# Side-chain swaps in a minibinder against a peptidase M1 family protein

The target was the peptidase M1 alanyl aminopeptidase C-terminal domain-containing protein from Pentapetalae.

Target sequence, possibly a single domain of the protein: MSNIPGNVENVRNLLSHPAFDLRNPNKVYSLIGGFCGSPVNFHAKDGSGYKFVGEIVMQLDQINPQVASRMVSAFSRWRRCDETRQNLAKAQLEKILSANGLSENVFEIASKSLAA

Starting minibinder sequence: SRYRRAKAAVRAKSRRAMRSLFKIKDEGAKSRLFAKLMALRAELQRLIAERDRRAAAAGSDREVERIDRYYERQFRRLGRRFDRLQREIERELQ

The predicted pose of the binder on its target:
């Protein structure tokens, strides 16, 4: 696993910090957007980056669906990945789309990403 | 309102269809039925956008009521199309 700053474990620790507020869209965009823009972490070969972002999308959907839908768009280019990563990212999109209580915002973006 | 309930019912049918579709093991059937689902979803989004534009341009509450009755009917028709798709999906799961 990567020991680089910004890996799943470090970002998860930052999200758990008392000063971090998932209700603050700007902080969410900065932290999670930064993670999604890091190929070594988001596109980790074992799929851990995709799994982590999928988990965060589901948490955000219960707080602010518009923010959650923006984060799920990180999966929109999944077909540009190699076959292994395509399968892992596709699995996360299908998992999100299968969730009970999913907002229309996330449903729309996730389904369009899967269809692309 | 009846319009909002009809819209919510179609949205629920769309979500059920998606969840059921991902259980299909035959990849050819899954791909074909996914395309049908996405076509019905496109119609759903079109009807919502069309109704919202007409309601926003309405000059009276009475006109909005008339618009909502029309779109309630359209959503009920679309719901029946989702029901047919759901049955196709369920046949593939048997």
């Amino acid at each position: 696993m990567s020991n680089i700053p910004g890996n799943v474990e470090n970002v998860r620790n930052l999200l758990s910090h008392p000063a971090f507020d998932l209700r603050n869209p700007n902080k969410v965009y900065s932290l999670i957007g930064g993670f999604c823009g890091s190929p070594v972490n988001f596109h980790a070969k074992d799929g851990s980056g995709y799994k982590f972002v999928g988990e965060i999308v589901m948490q955000l959907d219960q707080i602010n669906p518009q923010v959650a839908s923006r984060m799920v768009s990180a999966f929109s280019r999944w077909r540009r990945c190699d076959e292994t990563r395509q399968n892992l990212a596709k699995a996360q999109l299908e998992k999100i789309l299968s969730a009970n209580g999913l907002s229309e915002n996330v449903f729309e973006i996730a389904s369009k990403s899967l269809a692309a | 309102s009846r319009y909002r309930r009809a819209k919510a019912a179609v949205r629920a049918k769309s979500r059920r269809a998606m969840r059921s579709l991902f259980k299909i093991k035959d990849e050819g059937a899954k791909s074909r039925l996914f395309a049908k689902l996405m076509a019905l979803r496109a119609e759903l989004q079109r009807l919502i956008a069309e109704r919202d534009r007409r309601a926003a341009a309405a000059g009276s509450d009475r006109e909005v009521e008339r618009i909502d009755r029309y779109y309630e009917r359209q959503f009920r028709r679309l719901g029946r199309r989702f029901d047919r798709l759901q049955r196709e999906i369920e046949r593939e799961l048997q």

All structures and binding effects here were computed rather than measured, and could be mistaken.

Variant 1. Bearing the swap of arginine 11 to glutamine in helix 1, the binder was predicted to bind the target more strongly. Arg11 had formed a salt bridge with the target's Glu104, and Gln11 still lay against that residue without the charge pairing. Elsewhere, the binder's Arg19 gained packing and a hydrogen bond with target Asn100, while its Lys30 lost a salt bridge to target Glu94. The charge at position 11 may have been dispensable because the binder's Arg15 already paired with Glu104. This variant became the working design.

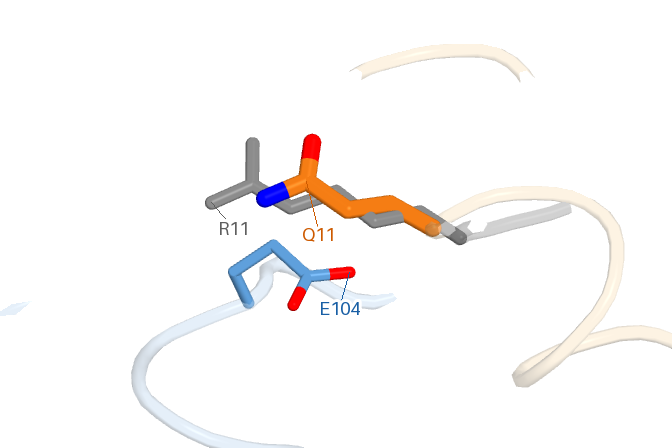
Arginine 11 to glutamine beside target Glu104, with the old side chain in gray, the new one in orange and the target residue in blue. Dashes in these pictures mark polar contacts in a single prediction; the text goes by what most predictions agree on, which may be fewer bonds.

Variant 2. With methionine 18 changed to phenylalanine in helix 1, predicted affinity fell far below that of the working design. Met18 had rested against the target's Leu97 and Phe107. The ring kept Phe107 and reached Ser111 but left Leu97, and the binder's Arg19 lost target Asn100, although the Lys30 salt bridge returned. Both side chains are hydrophobic, so the likely problem was shape: methionine can bend where a rigid ring cannot.

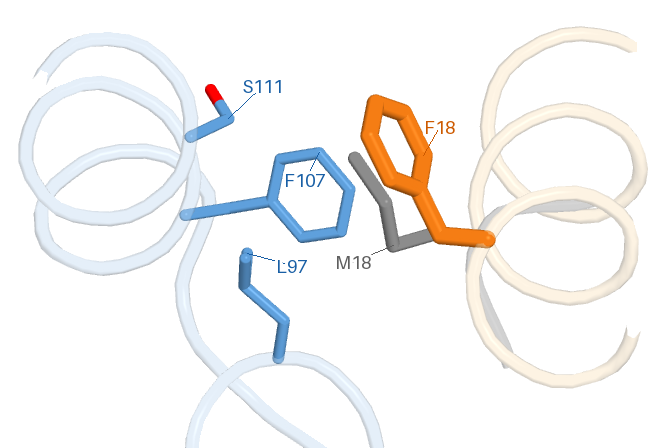
Methionine 18 to phenylalanine, with target Leu97, Phe107 and Ser111.

Variant 3. The short version for methionine 38 to threonine together with arginine 41 to glycine, both in helix 2, was much worse predicted binding. Met38 had covered the target's Ser111 and Ala115, whereas threonine only grazed Ala115. Arg41 had paired with target Glu104 and Glu108 and leaned on Phe107, and glycine replaced none of this. The binder's Gln45 also came away from Glu108. Glycine can weaken a helix as well, but the loss could not be assigned to either swap alone.

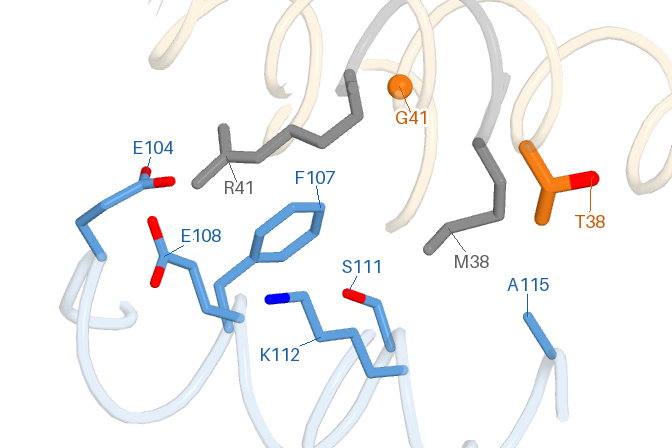
Methionine 38 to threonine and arginine 41 to glycine, with target Glu104, Phe107, Glu108, Ser111, Lys112 and Ala115.

Variant 4. Carrying glutamine 11 to histidine, the binder was predicted to bind far less strongly. His11 stayed against the target's Glu104 and even added a hydrogen bond to it, while the binder's Arg19 stopped packing against target Asn100. These small changes did not explain so large a drop, a reminder that an added hydrogen bond need not improve a design. Gln11 stayed.

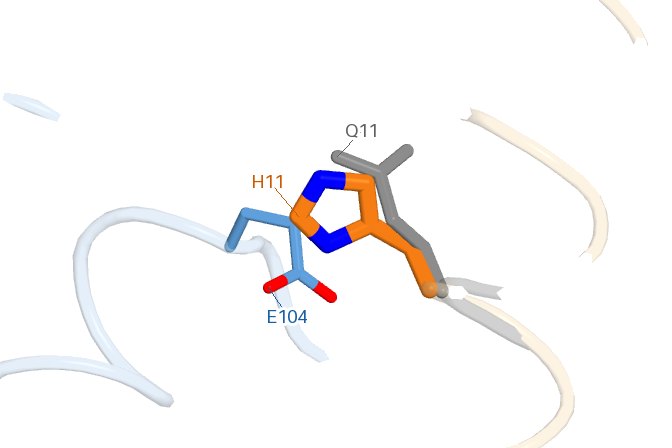
Glutamine 11 to histidine, with target Glu104.

Variant 5. After serine 60 to glycine in a loop and arginine 81 to glutamate in helix 3, computed affinity improved over the working design. Neither position had a lasting contact with the target before or after, so the interface offered no explanation. Glycine can ease a tight turn, and glutamate might relieve repulsion in an arginine-rich binder, but these were untested possibilities. Both swaps were carried forward, with neither singled out for credit.

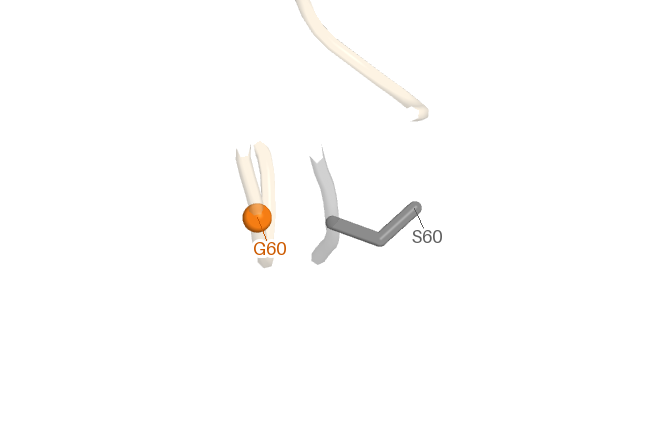
Serine 60 to glycine, with no target residue near enough to be drawn.

Variant 6. For phenylalanine 22 to arginine in helix 1, the prediction was much worse binding. Phe22 had sat against the target's Glu94, Leu97 and Leu114. With arginine there, the binder could not be placed reliably on the target, so no new contacts could be read. Although Glu94 offered an opposite charge, putting a charged group beside the leucines probably cost more than any pairing could repay.

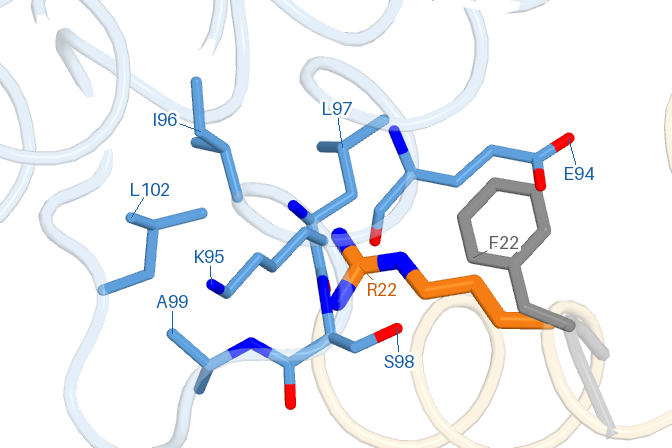
Phenylalanine 22 to arginine, laid onto the earlier design's pose, with target residues including Glu94, Leu97 and Ser98.

Variant 7. Bearing arginine 19 to phenylalanine in helix 1 and methionine 38 to glutamate in helix 2, the binder was expected to bind far less strongly. In the working design, Arg19 touched target Ser98 and hydrogen-bonded to Asn100, while Met38 lay across target Ser111, Lys112 and Ala115. The variant had no dependable bound arrangement. Either removing a hydrogen-bond donor or putting a charge into a packing position could have been responsible, as could both together.

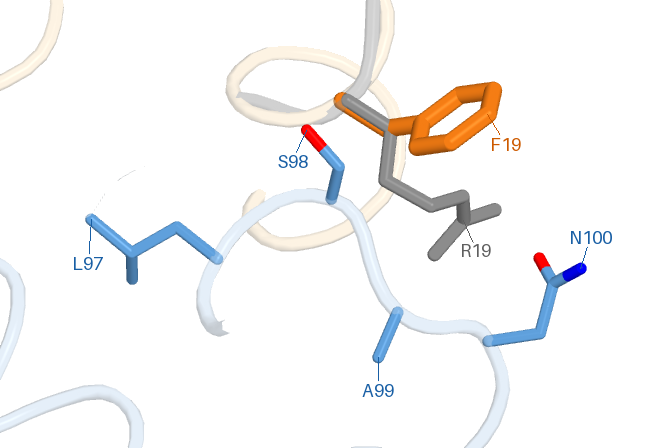
Arginine 19 to phenylalanine, laid onto the earlier design's pose, with target Leu97, Ser98, Ala99 and Asn100.

Variant 8. With arginine 15 changed to alanine in helix 1, modelled affinity diminished sharply. Arg15 had formed a salt bridge with the target's Glu104 and rested on Phe107, while alanine kept no regular contact. The binder's Gln11, Arg19 and Met38 also lost some packing. New salt bridges joined binder Glu27 to target Lys90 and binder Lys30 to target Glu94, though Lys30 also neared the like charge of Lys90. These apparently did not make up for the missing long side chain.

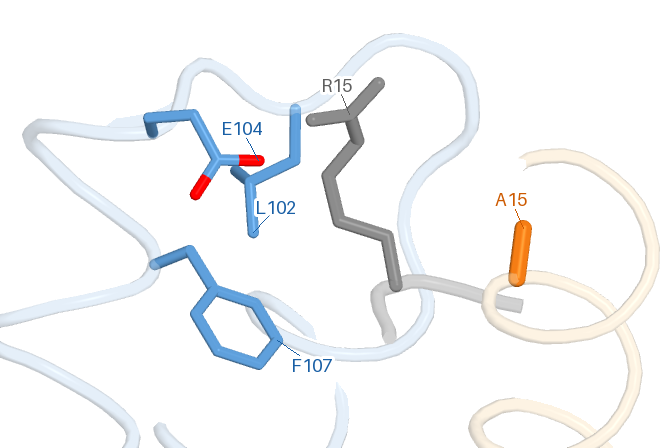
Arginine 15 to alanine, with target Leu102, Glu104 and Phe107.

Variant 9. In short, phenylalanine 34 to tryptophan in helix 2 meant much worse predicted binding. Phe34 had fitted against the target's Leu114 and Ala115, and the tryptophan variant yielded no trustworthy model of the complex. The swap preserved aromatic character, which suggested that the larger double ring was too bulky for this spot.

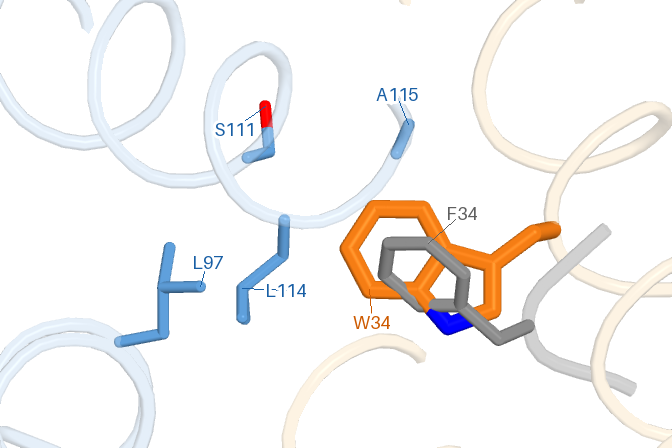
Phenylalanine 34 to tryptophan, with target Leu97, Ser111, Leu114 and Ala115.

Variant 10. Carrying phenylalanine 22 to leucine, the binder was predicted to bind more strongly. Leu22 kept the contacts with target Glu94 and Leu97 but no longer reached Leu114, and the binder's Lys30 regained its salt bridge to Glu94. A smaller hydrophobic side chain may have preserved the useful packing while letting its neighbours settle more comfortably. Leu22 joined the working design.

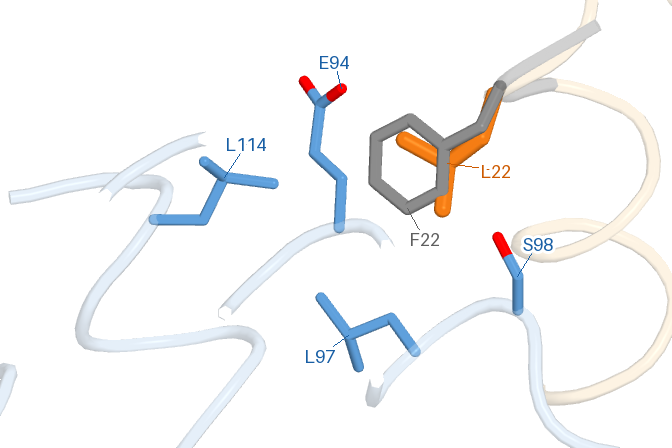
Phenylalanine 22 to leucine, with target Glu94, Leu97, Ser98 and Leu114.

Variant 11. After arginine 15 to methionine, predicted affinity stayed about level with the working design. Arg15 had made a salt bridge to target Glu104 and a hydrogen bond to the backbone of Leu102. Methionine gave these up but nestled against Leu102, Glu104 and Phe107. Set beside the alanine result, this suggested that reach and packing mattered more here than charge. The working design kept Arg15.

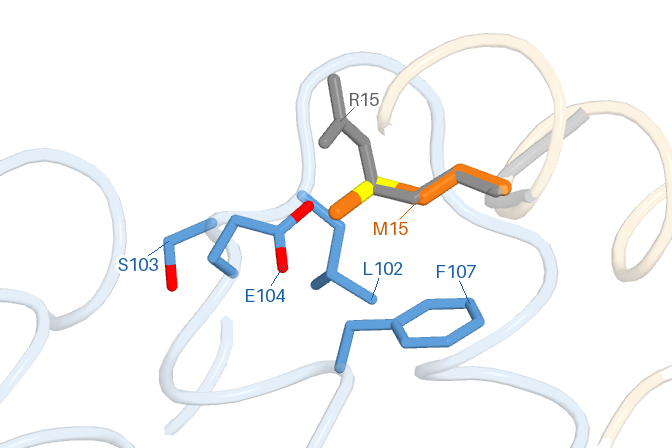
Arginine 15 to methionine, with target Leu102, Ser103, Glu104 and Phe107.

Variant 12. The short version for leucine 22 to tyrosine was much worse expected binding. Leu22 had pressed against the target's Glu94 and Leu97, whereas the tyrosine variant's position on the target was left uncertain. Phenylalanine had been accommodated here earlier, so the ring alone was an unlikely explanation. The added hydroxyl probably made the side chain too long or too polar.

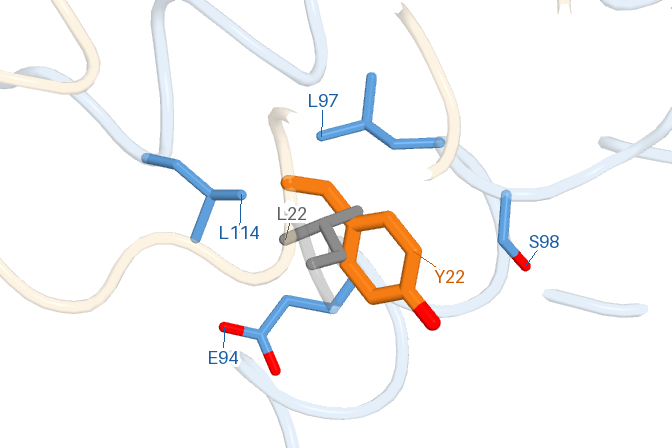
Leucine 22 to tyrosine, with target Glu94, Leu97, Ser98 and Leu114.

Variant 13. Bearing arginine 41 to leucine, the binder was predicted to bind less strongly. Leucine remained against the target's Phe107 but could not replace the salt bridges to Glu104 and Glu108. The binder's Arg19 also lost target Asn100, while its Arg15 gained a hydrogen bond to the backbone of target Ser103 and its Met18 reached target Ser111. Unlike position 15, position 41 seemed to need its positive charge as well as its packing.

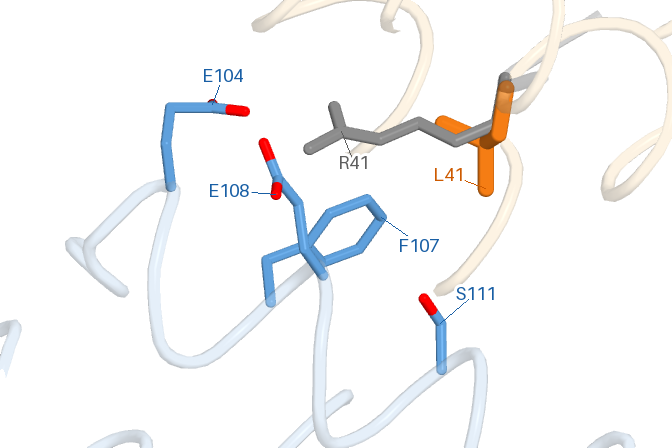
Arginine 41 to leucine, with target Glu104, Phe107, Glu108 and Ser111.

Variant 14. With phenylalanine 34 changed to isoleucine, computed affinity diminished relative to the working design. Ile34 still touched the target's Leu114 and Ala115, but the binder's Arg19 lost its hold on target Ser98 and Asn100. Binder Met18 picked up target Ser111, and target Lys90 paired with binder Glu27 while coming close to binder Lys30. The shorter, branched side chain may have shifted how the whole binder sat, even with its own partners unchanged.

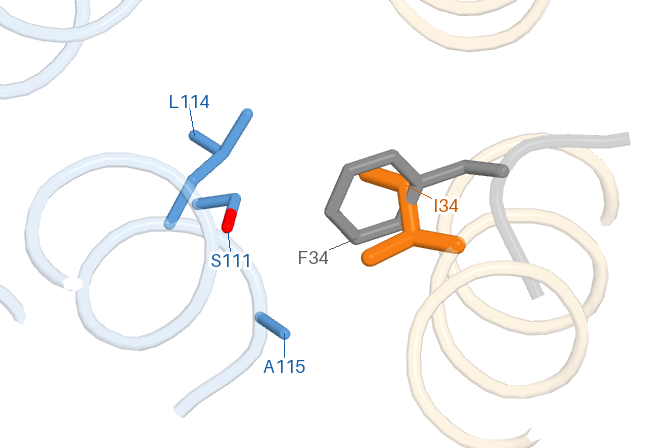
Phenylalanine 34 to isoleucine, with target Ser111, Leu114 and Ala115.

Variant 15. For methionine 18 to phenylalanine, now in a design containing Leu22, the prediction was much worse binding. Met18 had still spanned the target's Leu97 and Phe107, and this time the ring left the binder without a reliable placement. A smaller neighbour one helical turn away had not rescued the swap, which supported the idea that position 18 favored a flexible chain.

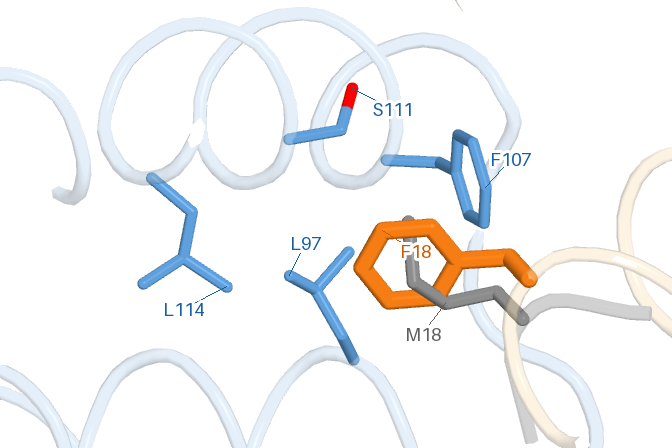
Methionine 18 to phenylalanine, with target Leu97, Phe107, Ser111 and Leu114.

Variant 16. Carrying arginine 19 to histidine, the binder was expected to bind less strongly. His19 stayed against the target's Ser98 and formed a hydrogen bond to the backbone of Leu97, but it lost arginine's packing and hydrogen bond with Asn100. Histidine was probably too short to reach that loop residue, and Arg19 stayed.

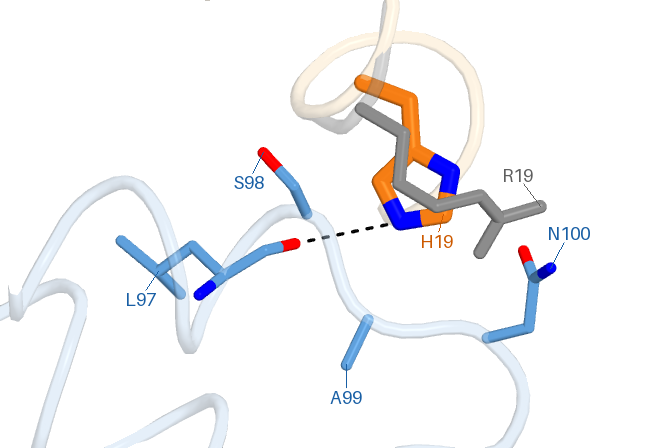
Arginine 19 to histidine, with target Leu97, Ser98, Ala99 and Asn100.

The best design overall was variant 10, which combined arginine 11 to glutamine, phenylalanine 22 to leucine, serine 60 to glycine and arginine 81 to glutamate. Its predicted binding was far better than that of the starting design, and its interface was modelled with confidence.

Final sequence: SRYRRAKAAVQAKSRRAMRSLLKIKDEGAKSRLFAKLMALRAELQRLIAERDRRAAAAGGDREVERIDRYYERQFRRLGREFDRLQREIERELQ

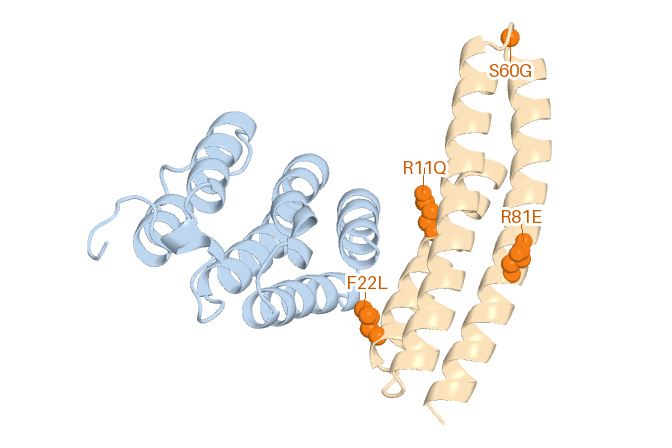
The whole final complex, with the target in pale blue, the binder in pale orange and the side chains that differ from the start as orange spheres.

The predictions favored a binder whose first two helices laid closely sized hydrophobic side chains over the target's Leu97, Phe107, Leu114 and Ala115. That meant flexible methionine at binder position 18, leucine at 22 and phenylalanine at 34. Methionine at 38 also belonged to this surface, though it was only ever changed alongside another residue.

Around that center, the predictions favored arginine at binder position 41, facing target Glu104 and Glu108, and arginine at 19, reaching target Asn100. Position 15 called for a long side chain, with arginine and methionine about equal, and position 11 did best with glutamine. Away from the interface, the binder's Gly60 and Glu81 were favored as a pair.

The swaps to avoid, by these predictions, were those that put a ring at 18, arginine or tyrosine at 22, tryptophan or isoleucine at 34, or histidine at 11 or 19, along with those that cut position 15 short or removed the charge at 41.